The target is an RNA 3'-terminal phosphate cyclase domain-containing protein from Magnoliopsida.

Target sequence, possibly a single domain: MEKPSYMRFKGSRHFRQRLLLSTLSHRSIIVEEIRSNETPPGLRSYEISLLRLIEKISDDCKVEINETGTKLKYKPGVLMGGRNLVHDCGVGRSIGYFLEPLVVLGLRGKKPLSIRLKAC

Starting nanobody binder, numbered sequentially: EVQLVESGGGLVQPGRSLTLSCAASGFIDDDAIMGWYRQAPGKQRELVAAILDELTYYADSVKGRFTISRDNAKNSIYLQMNSLRPEDTALYYCARLGLGLSGSDSVWGQGTQVTVSS

A model of the two together, with the target as the first chain:
Amino acid sequence: MEKPSYMRFKGSRHFRQRLLLSTLSHRSIIVEEIRSNETPPGLRSYEISLLRLIEKISDDCKVEINETGTKLKYKPGVLMGGRNLVHDCGVGRSIGYFLEPLVVLGLRGKKPLSIRLKAC
Amino acid sequence: EVQLVESGGGLVQPGRSLTLSCAASGFIDDDAIMGWYRQAPGKQRELVAAILDELTYYADSVKGRFTISRDNAKNSIYLQMNSLRPEDTALYYCARLGLGLSGSDSVWGQGTQVTVSS
């Protein structure tokens, strides 16, 4: 059995695309140096909210974030979908930020996806 | 200022192979997602394959038959299409993918037609 390999990325750019391709390809990724030179450093609340959304529609998804939010280890799970799901997208981005990746992921889940996205 | 030009399409018989090429003019970041989409008449455009560094994705309908590759020195990406089927008939687009794998900041080529028919 081959041991899992992680692909490494740096910075905050292309965050949604990296998550999408990691999930679709079933390959774990590490993202480092996420806004390491900014105040505050690390992931933003809407990026964390997107990770929670992906976890909500997946089995065995693992998300590890360091204390400052500057390093993320993401192990994609199995997309399951689900019915009657609700996700609070939080603040900082519109529903479209979450809907765009969700459309791609939802079409490839084991079960149909029915979800209400709430912006506040 | 990035332009993408596809080539290599054509009419082929089922079971044959084609290689699509996509040449980029201008700078493409090494960690940008490049991909191939296709659109058959009356259908929505679908993602066929994507590549980010060595991370590759393939649609289930083409897995095992198609291979995406990238040559950064030639600023090009390729799609090797083997064991072609009539269902693969479509207009194939090369793209540098934006934030949502389809969106306002994606860059698209003009497309190259692949027709698989007896």

All structures and outcomes here are computed predictions, and none has been checked by experiment.

Problem: What happens when the starting binder takes Asp29 to Val and Ser104 to Ala?

Solution: The pair is predicted to boost binding, and this variant becomes the reference, the best design so far and the basis for further substitutions. Position 29 in CDR1 gives up a salt bridge to target Arg13, while target Arg18 switches partners from binder Asp31 to Asp53. Neither new residue makes a steady contact, so the cause of the gain is unclear.

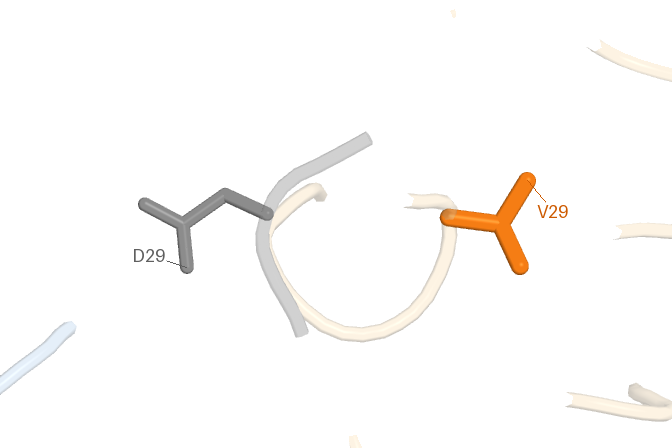
Asp29 to Val, with the old side chain gray and the new orange; target residues, blue in close-ups, are too distant to appear. Here and below, any dashes link polar atoms that lie close in one sampled model; the text counts only contacts that most of the models share.

Problem: How does the reference respond to Asp31 to Phe, Gly100 to Thr and Ser102 to Arg?

Solution: Predicted binding diminishes sharply. Phenylalanine cannot reproduce the salt bridge from binder Asp31 to target Arg13, which may contribute, but the variant cannot be placed reliably on the target.

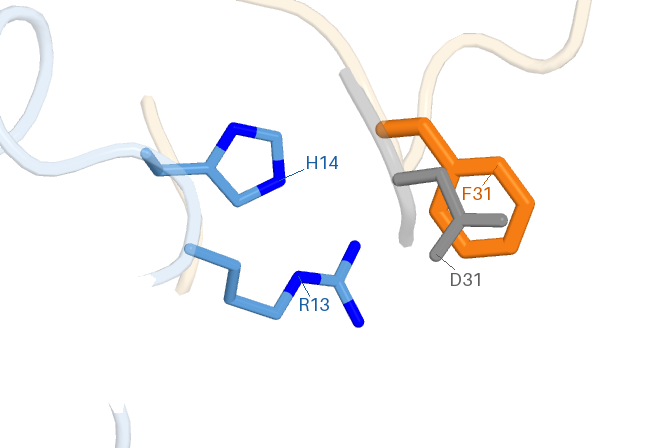
Asp31 to Phe, beside target Arg13 and His14.

Problem: What if Asp31 to Phe and Gly100 to Thr come with Asp53 to Gly instead?

Solution: This too is predicted to diminish binding greatly, and the binding geometry is uncertain. The binder loses the acids that pair with target Arg13 and Arg18, plausibly a heavy cost against such a positive patch.

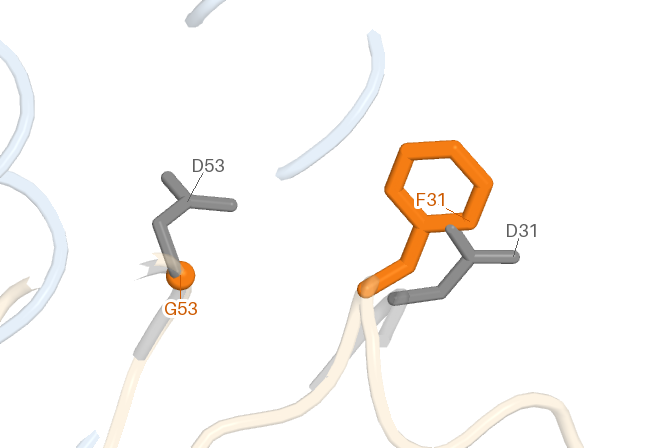
Asp53 to Gly and Asp31 to Phe, with the old binder overlaid on the new pose.

Problem: What comes of Val29 to Asp, Ser102 to His and Asp105 to Glu?

Solution: Modelled binding is much diminished, and no dependable pose emerges. None of the three replaced residues steadily touches the target in the reference, so the contacts offer no explanation.

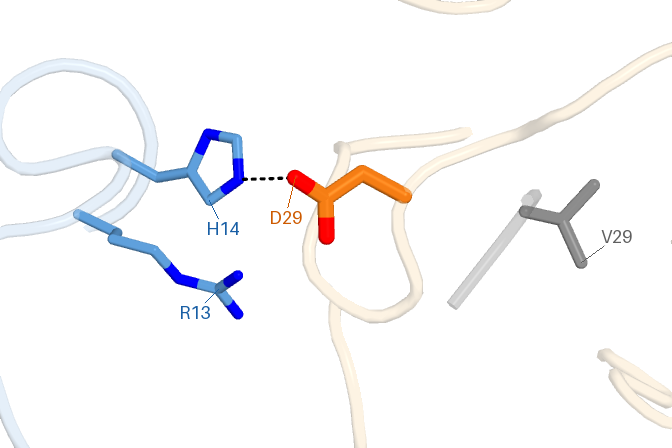
Val29 to Asp in overlay, with target Arg13 and His14.

Problem: How do Thr56 to Ile and Asp105 to Glu fare?

Solution: Together they are predicted to diminish binding. Binder position 56 only grazes target Ser25 with either side chain. The longer Glu105 in CDR3 brings its negative charge near target Glu100, which suggests repulsion.

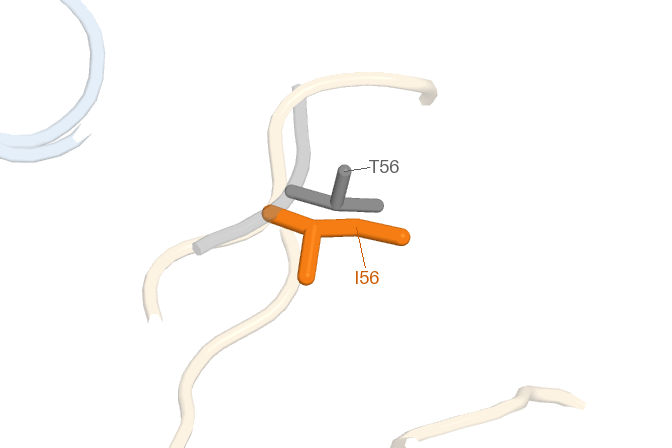
Thr56 to Ile, with no target residue near enough to show.

Problem: What if Thr56 to Ile is combined with Asp53 to Glu and Gly100 to Thr?

Solution: The combination is predicted to boost binding, and all three substitutions enter the reference. In CDR2, Glu53 keeps the packing against target Phe9 and the salt bridge to Arg18, and adds a hydrogen bond to His14, perhaps through its longer reach. Binder Ile56 and Thr100 make only light contact, while neighboring Leu101 now rests against target Glu100.

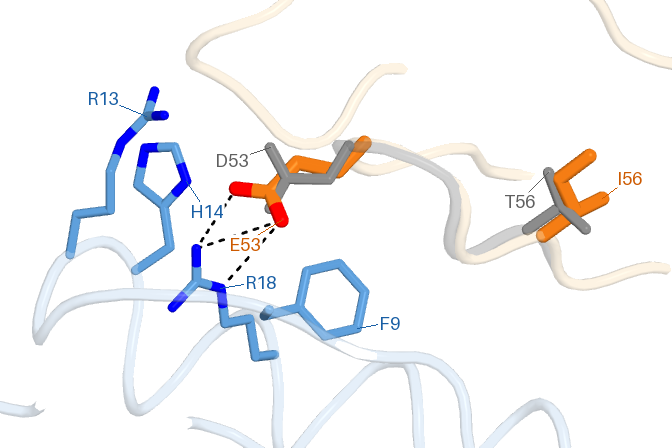
Asp53 to Glu and Thr56 to Ile, with target Phe9, Arg13, His14 and Arg18.

Problem: What does reverting only Glu53 to Asp do?

Solution: It is predicted to diminish binding severely, leaving no trustworthy pose. The charge is unchanged, so glutamate's extra methylene probably helps it reach target His14 and Arg18 together. Earlier references manage with aspartate, so the preference may depend on the surrounding binder residues.

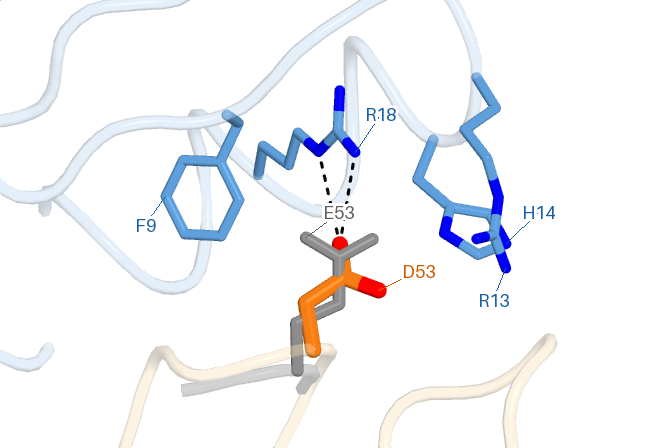
Glu53 to Asp, with target Phe9, Arg13, His14 and Arg18.

Problem: What is the effect of Asp31 to Arg alone?

Solution: Expected binding is strongly diminished. The backbone hydrogen bond to target His14 survives, but the salt bridge to target Arg13 disappears, and binder Glu53 loses its own hydrogen bond to that histidine. A positive side chain likely suits this arginine-rich patch poorly.

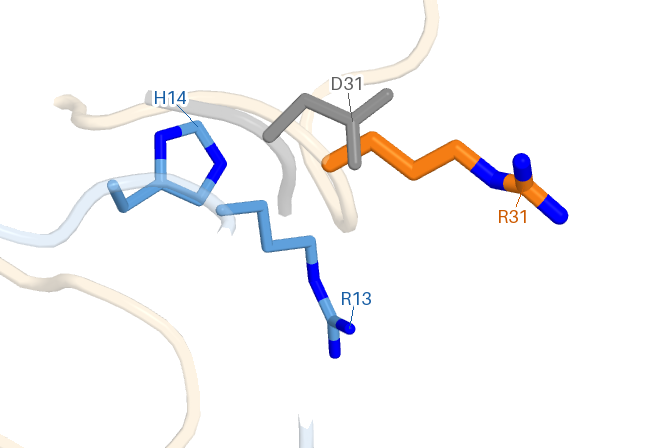
Asp31 to Arg, beside target Arg13 and His14.

Problem: How does Gly103 to Gln, in CDR3, turn out?

Solution: This substitution is predicted to boost binding and is carried forward. Neither residue holds a steady target contact, so the effect seems indirect, perhaps through a less flexible loop. Binder Glu53 gains a salt bridge to target Arg13, and binder Leu99 and Thr100 replace Leu101 against target Glu100, although binder Leu55 loses contact with target Ile29.

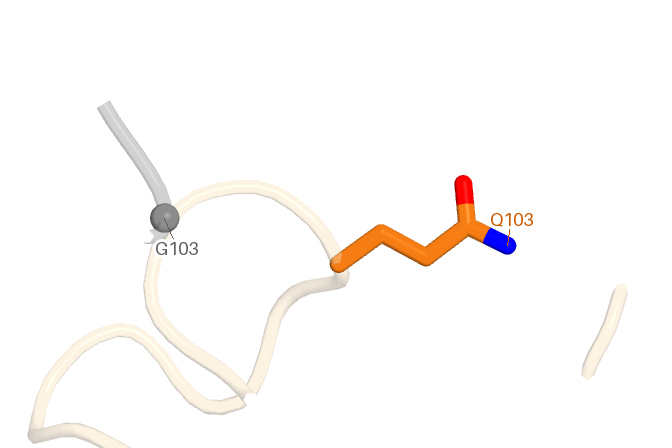
Gly103 to Gln in overlay, with no target residue near enough to show.

Problem: What follows from Asp30 to Glu, Leu99 to Asn and Leu101 to Gly?

Solution: Binding is predicted to diminish steeply. In the reference, binder Leu99 lies against target Arg16, Gln17 and Glu100, and binder Leu101 covers target Leu20 and Val104. Asn99 offers just a backbone hydrogen bond to target Gln17, and Gly101 hardly reaches the surface. Lost nonpolar packing on these helices is the likely cost.

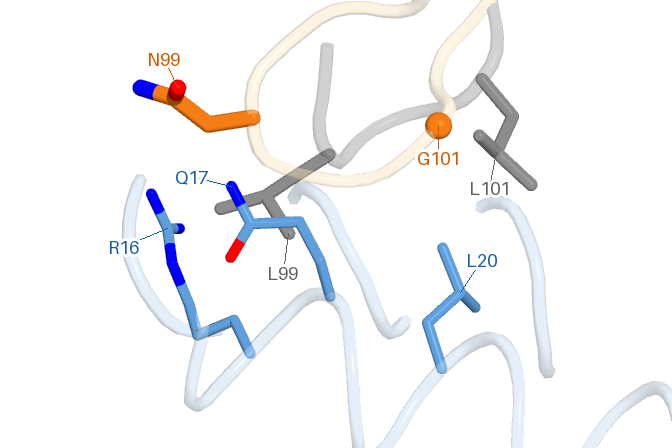
Leu99 to Asn and Leu101 to Gly in overlay, with target Arg16, Gln17 and Leu20.

Problem: How does a variant with Asp31 to Leu and Tyr57 to Leu compare?

Solution: Its computed binding is diminished. Leu57 keeps the contact with target Leu24 and adds Leu21, but lacks tyrosine's hydrogen bond to target Arg108. Leu31 forfeits the salt bridge to target Arg13. The added packing apparently does not repay these polar losses.

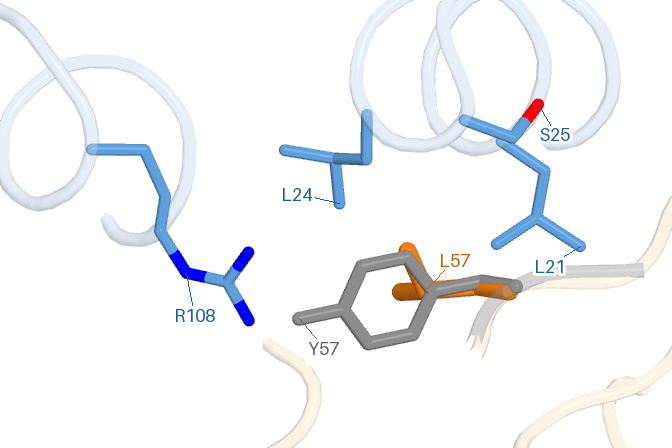
Tyr57 to Leu, with target Leu21, Leu24, Ser25 and Arg108.

Problem: What about Glu53 to Asp, Glu54 to Gly and Gln103 to Gly?

Solution: The three are predicted to diminish binding greatly. Asp53 retains both salt bridges but stops packing against target His14, and Gly54 only brushes target Met7, where the glutamate sits snugly. The favorable Gln103 is also gone, so the cost may be shared.

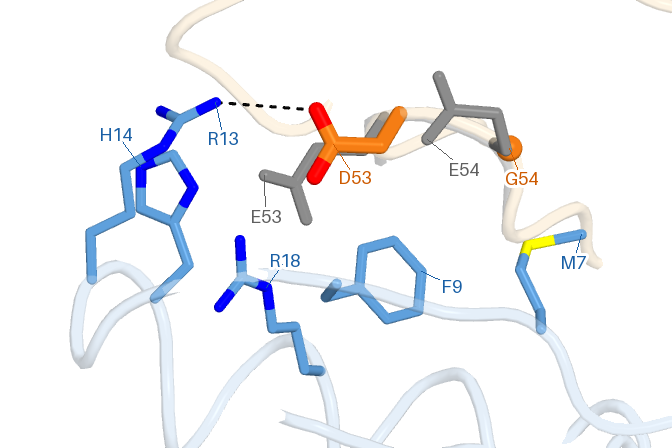
Glu53 to Asp and Glu54 to Gly, with target Met7, Phe9, Arg13, His14 and Arg18.

Problem: What do Leu52 to Phe and Leu99 to Met bring?

Solution: They diminish predicted binding. Phe52 trades contact with target Arg18 for Leu21, while Met99 keeps leucine's partners and adds target Leu20 and Pro101. Wider contact need not mean a better fit: the ring's bulk or methionine's flexibility could be responsible.

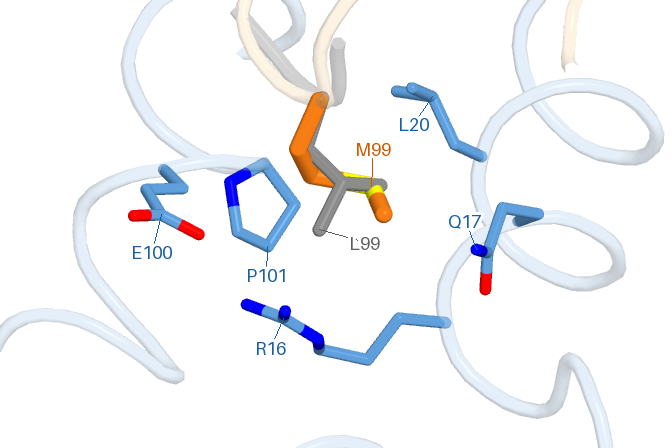
Leu99 to Met, with target Arg16, Gln17, Leu20, Glu100 and Pro101.

Problem: Where do Ile33 to Thr, Glu53 to Asp and Leu55 to Tyr lead?

Solution: Modelled binding diminishes drastically, with no reliable placement. In the reference, binder Ile33 meets target Gln17 and Leu21, and binder Leu55 nestles among target Met7, Phe9, Arg18, Leu21, Ser22 and Arg27. Tyrosine may be too large for that space, though Asp53 could explain much of the loss.

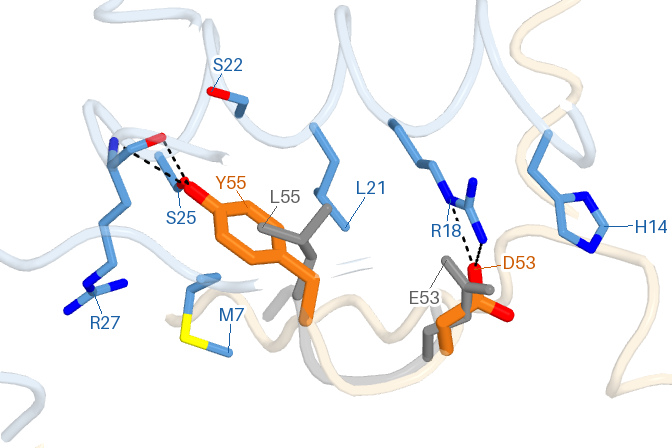
Leu55 to Tyr and Glu53 to Asp, with target residues including Met7, Arg18, Leu21 and Arg27.

Problem: What results from Asp30 to Tyr and Thr100 to Val?

Solution: The pair is expected to diminish binding. Tyr30 loses a faint contact with target His14. Val100 stays against target Glu100 but leaves Val103, and binder Leu101 comes away from target Leu20. Threonine's hydroxyl may help position CDR3, but the two substitutions cannot be separated.

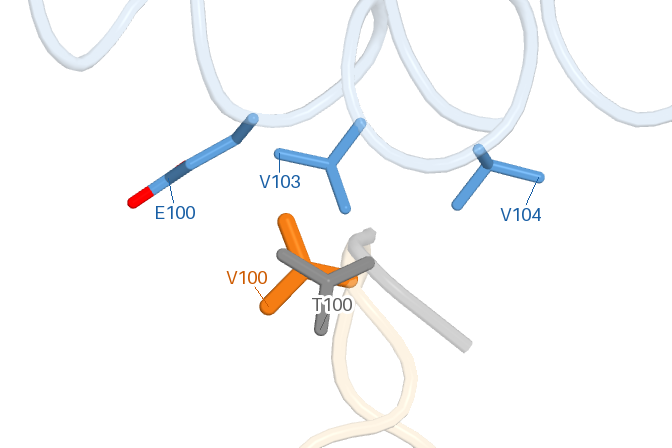
Thr100 to Val, with target Glu100, Val103 and Val104.

Problem: How do Ile33 to Asn and Leu99 to His affect the reference?

Solution: They are predicted to diminish binding heavily. Asn33 only skims target Gln17 and Leu21, and His99 only skims target Arg16 and Gln17. Binder Thr100 and Leu101 find new contacts, but these apparently cannot replace two well-seated aliphatic side chains.

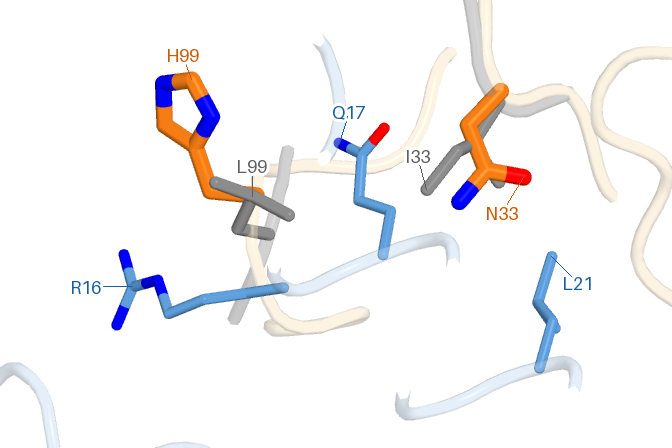
Leu99 to His and Ile33 to Asn in overlay, with target Arg16, Gln17 and Leu21.

Problem: What happens with Leu52 to His, Leu99 to Pro and Leu101 to Tyr?

Solution: Predicted binding is again greatly diminished, and the pose is too uncertain to interpret. All three leucines pack against the target in the reference, with binder Leu52 on target His14, Gln17 and Arg18. Added polarity, a constrained backbone or extra bulk could each upset that fit.

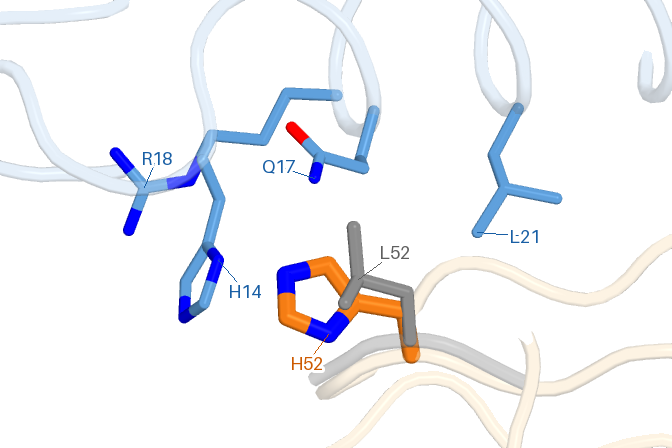
Leu52 to His, with target His14, Gln17, Arg18 and Leu21.

The best design overall carries Asp29 to Val, Asp53 to Glu, Thr56 to Ile, Gly100 to Thr, Gly103 to Gln and Ser104 to Ala. Together these are predicted to boost binding greatly over the start, with a confidently modelled interface.

Final sequence: EVQLVESGGGLVQPGRSLTLSCAASGFIVDDAIMGWYRQAPGKQRELVAAILEELIYYADSVKGRFTISRDNAKNSIYLQMNSLRPEDTALYYCARLGLTLSQADSVWGQGTQVTVSS

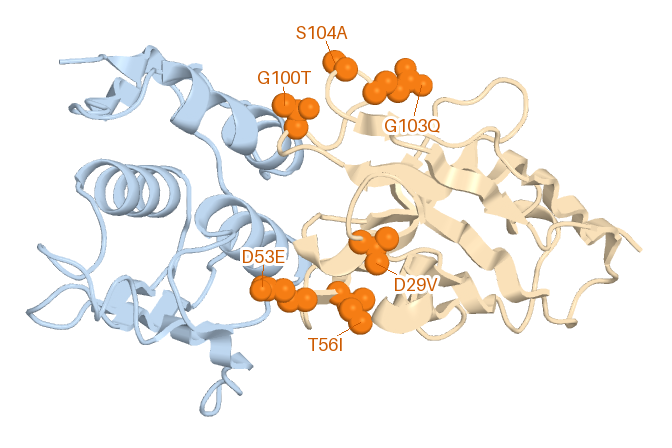
The final complex, with the target pale blue, the binder pale orange and the substituted side chains as orange spheres.

The predictions favor a binder that meets target Arg13 and Arg18 with acids: aspartate at position 31 and the longer glutamate at 53, which also reaches target His14. They favor aliphatic side chains at binder positions 33, 52, 55, 99 and 101 against the target's helices, along with Tyr57 to hydrogen-bond to target Arg108, Glu54 against target Met7 and Thr100 against target Glu100 and Val103, although these preferences rest on combined substitutions. Binder Gln103 appears to help without a steady contact of its own.

The changes to avoid, by the same predictions, are removing or reversing the charge at 31, shortening Glu53, making the packing residues polar or bulkier, and probably bringing an acid close to target Glu100.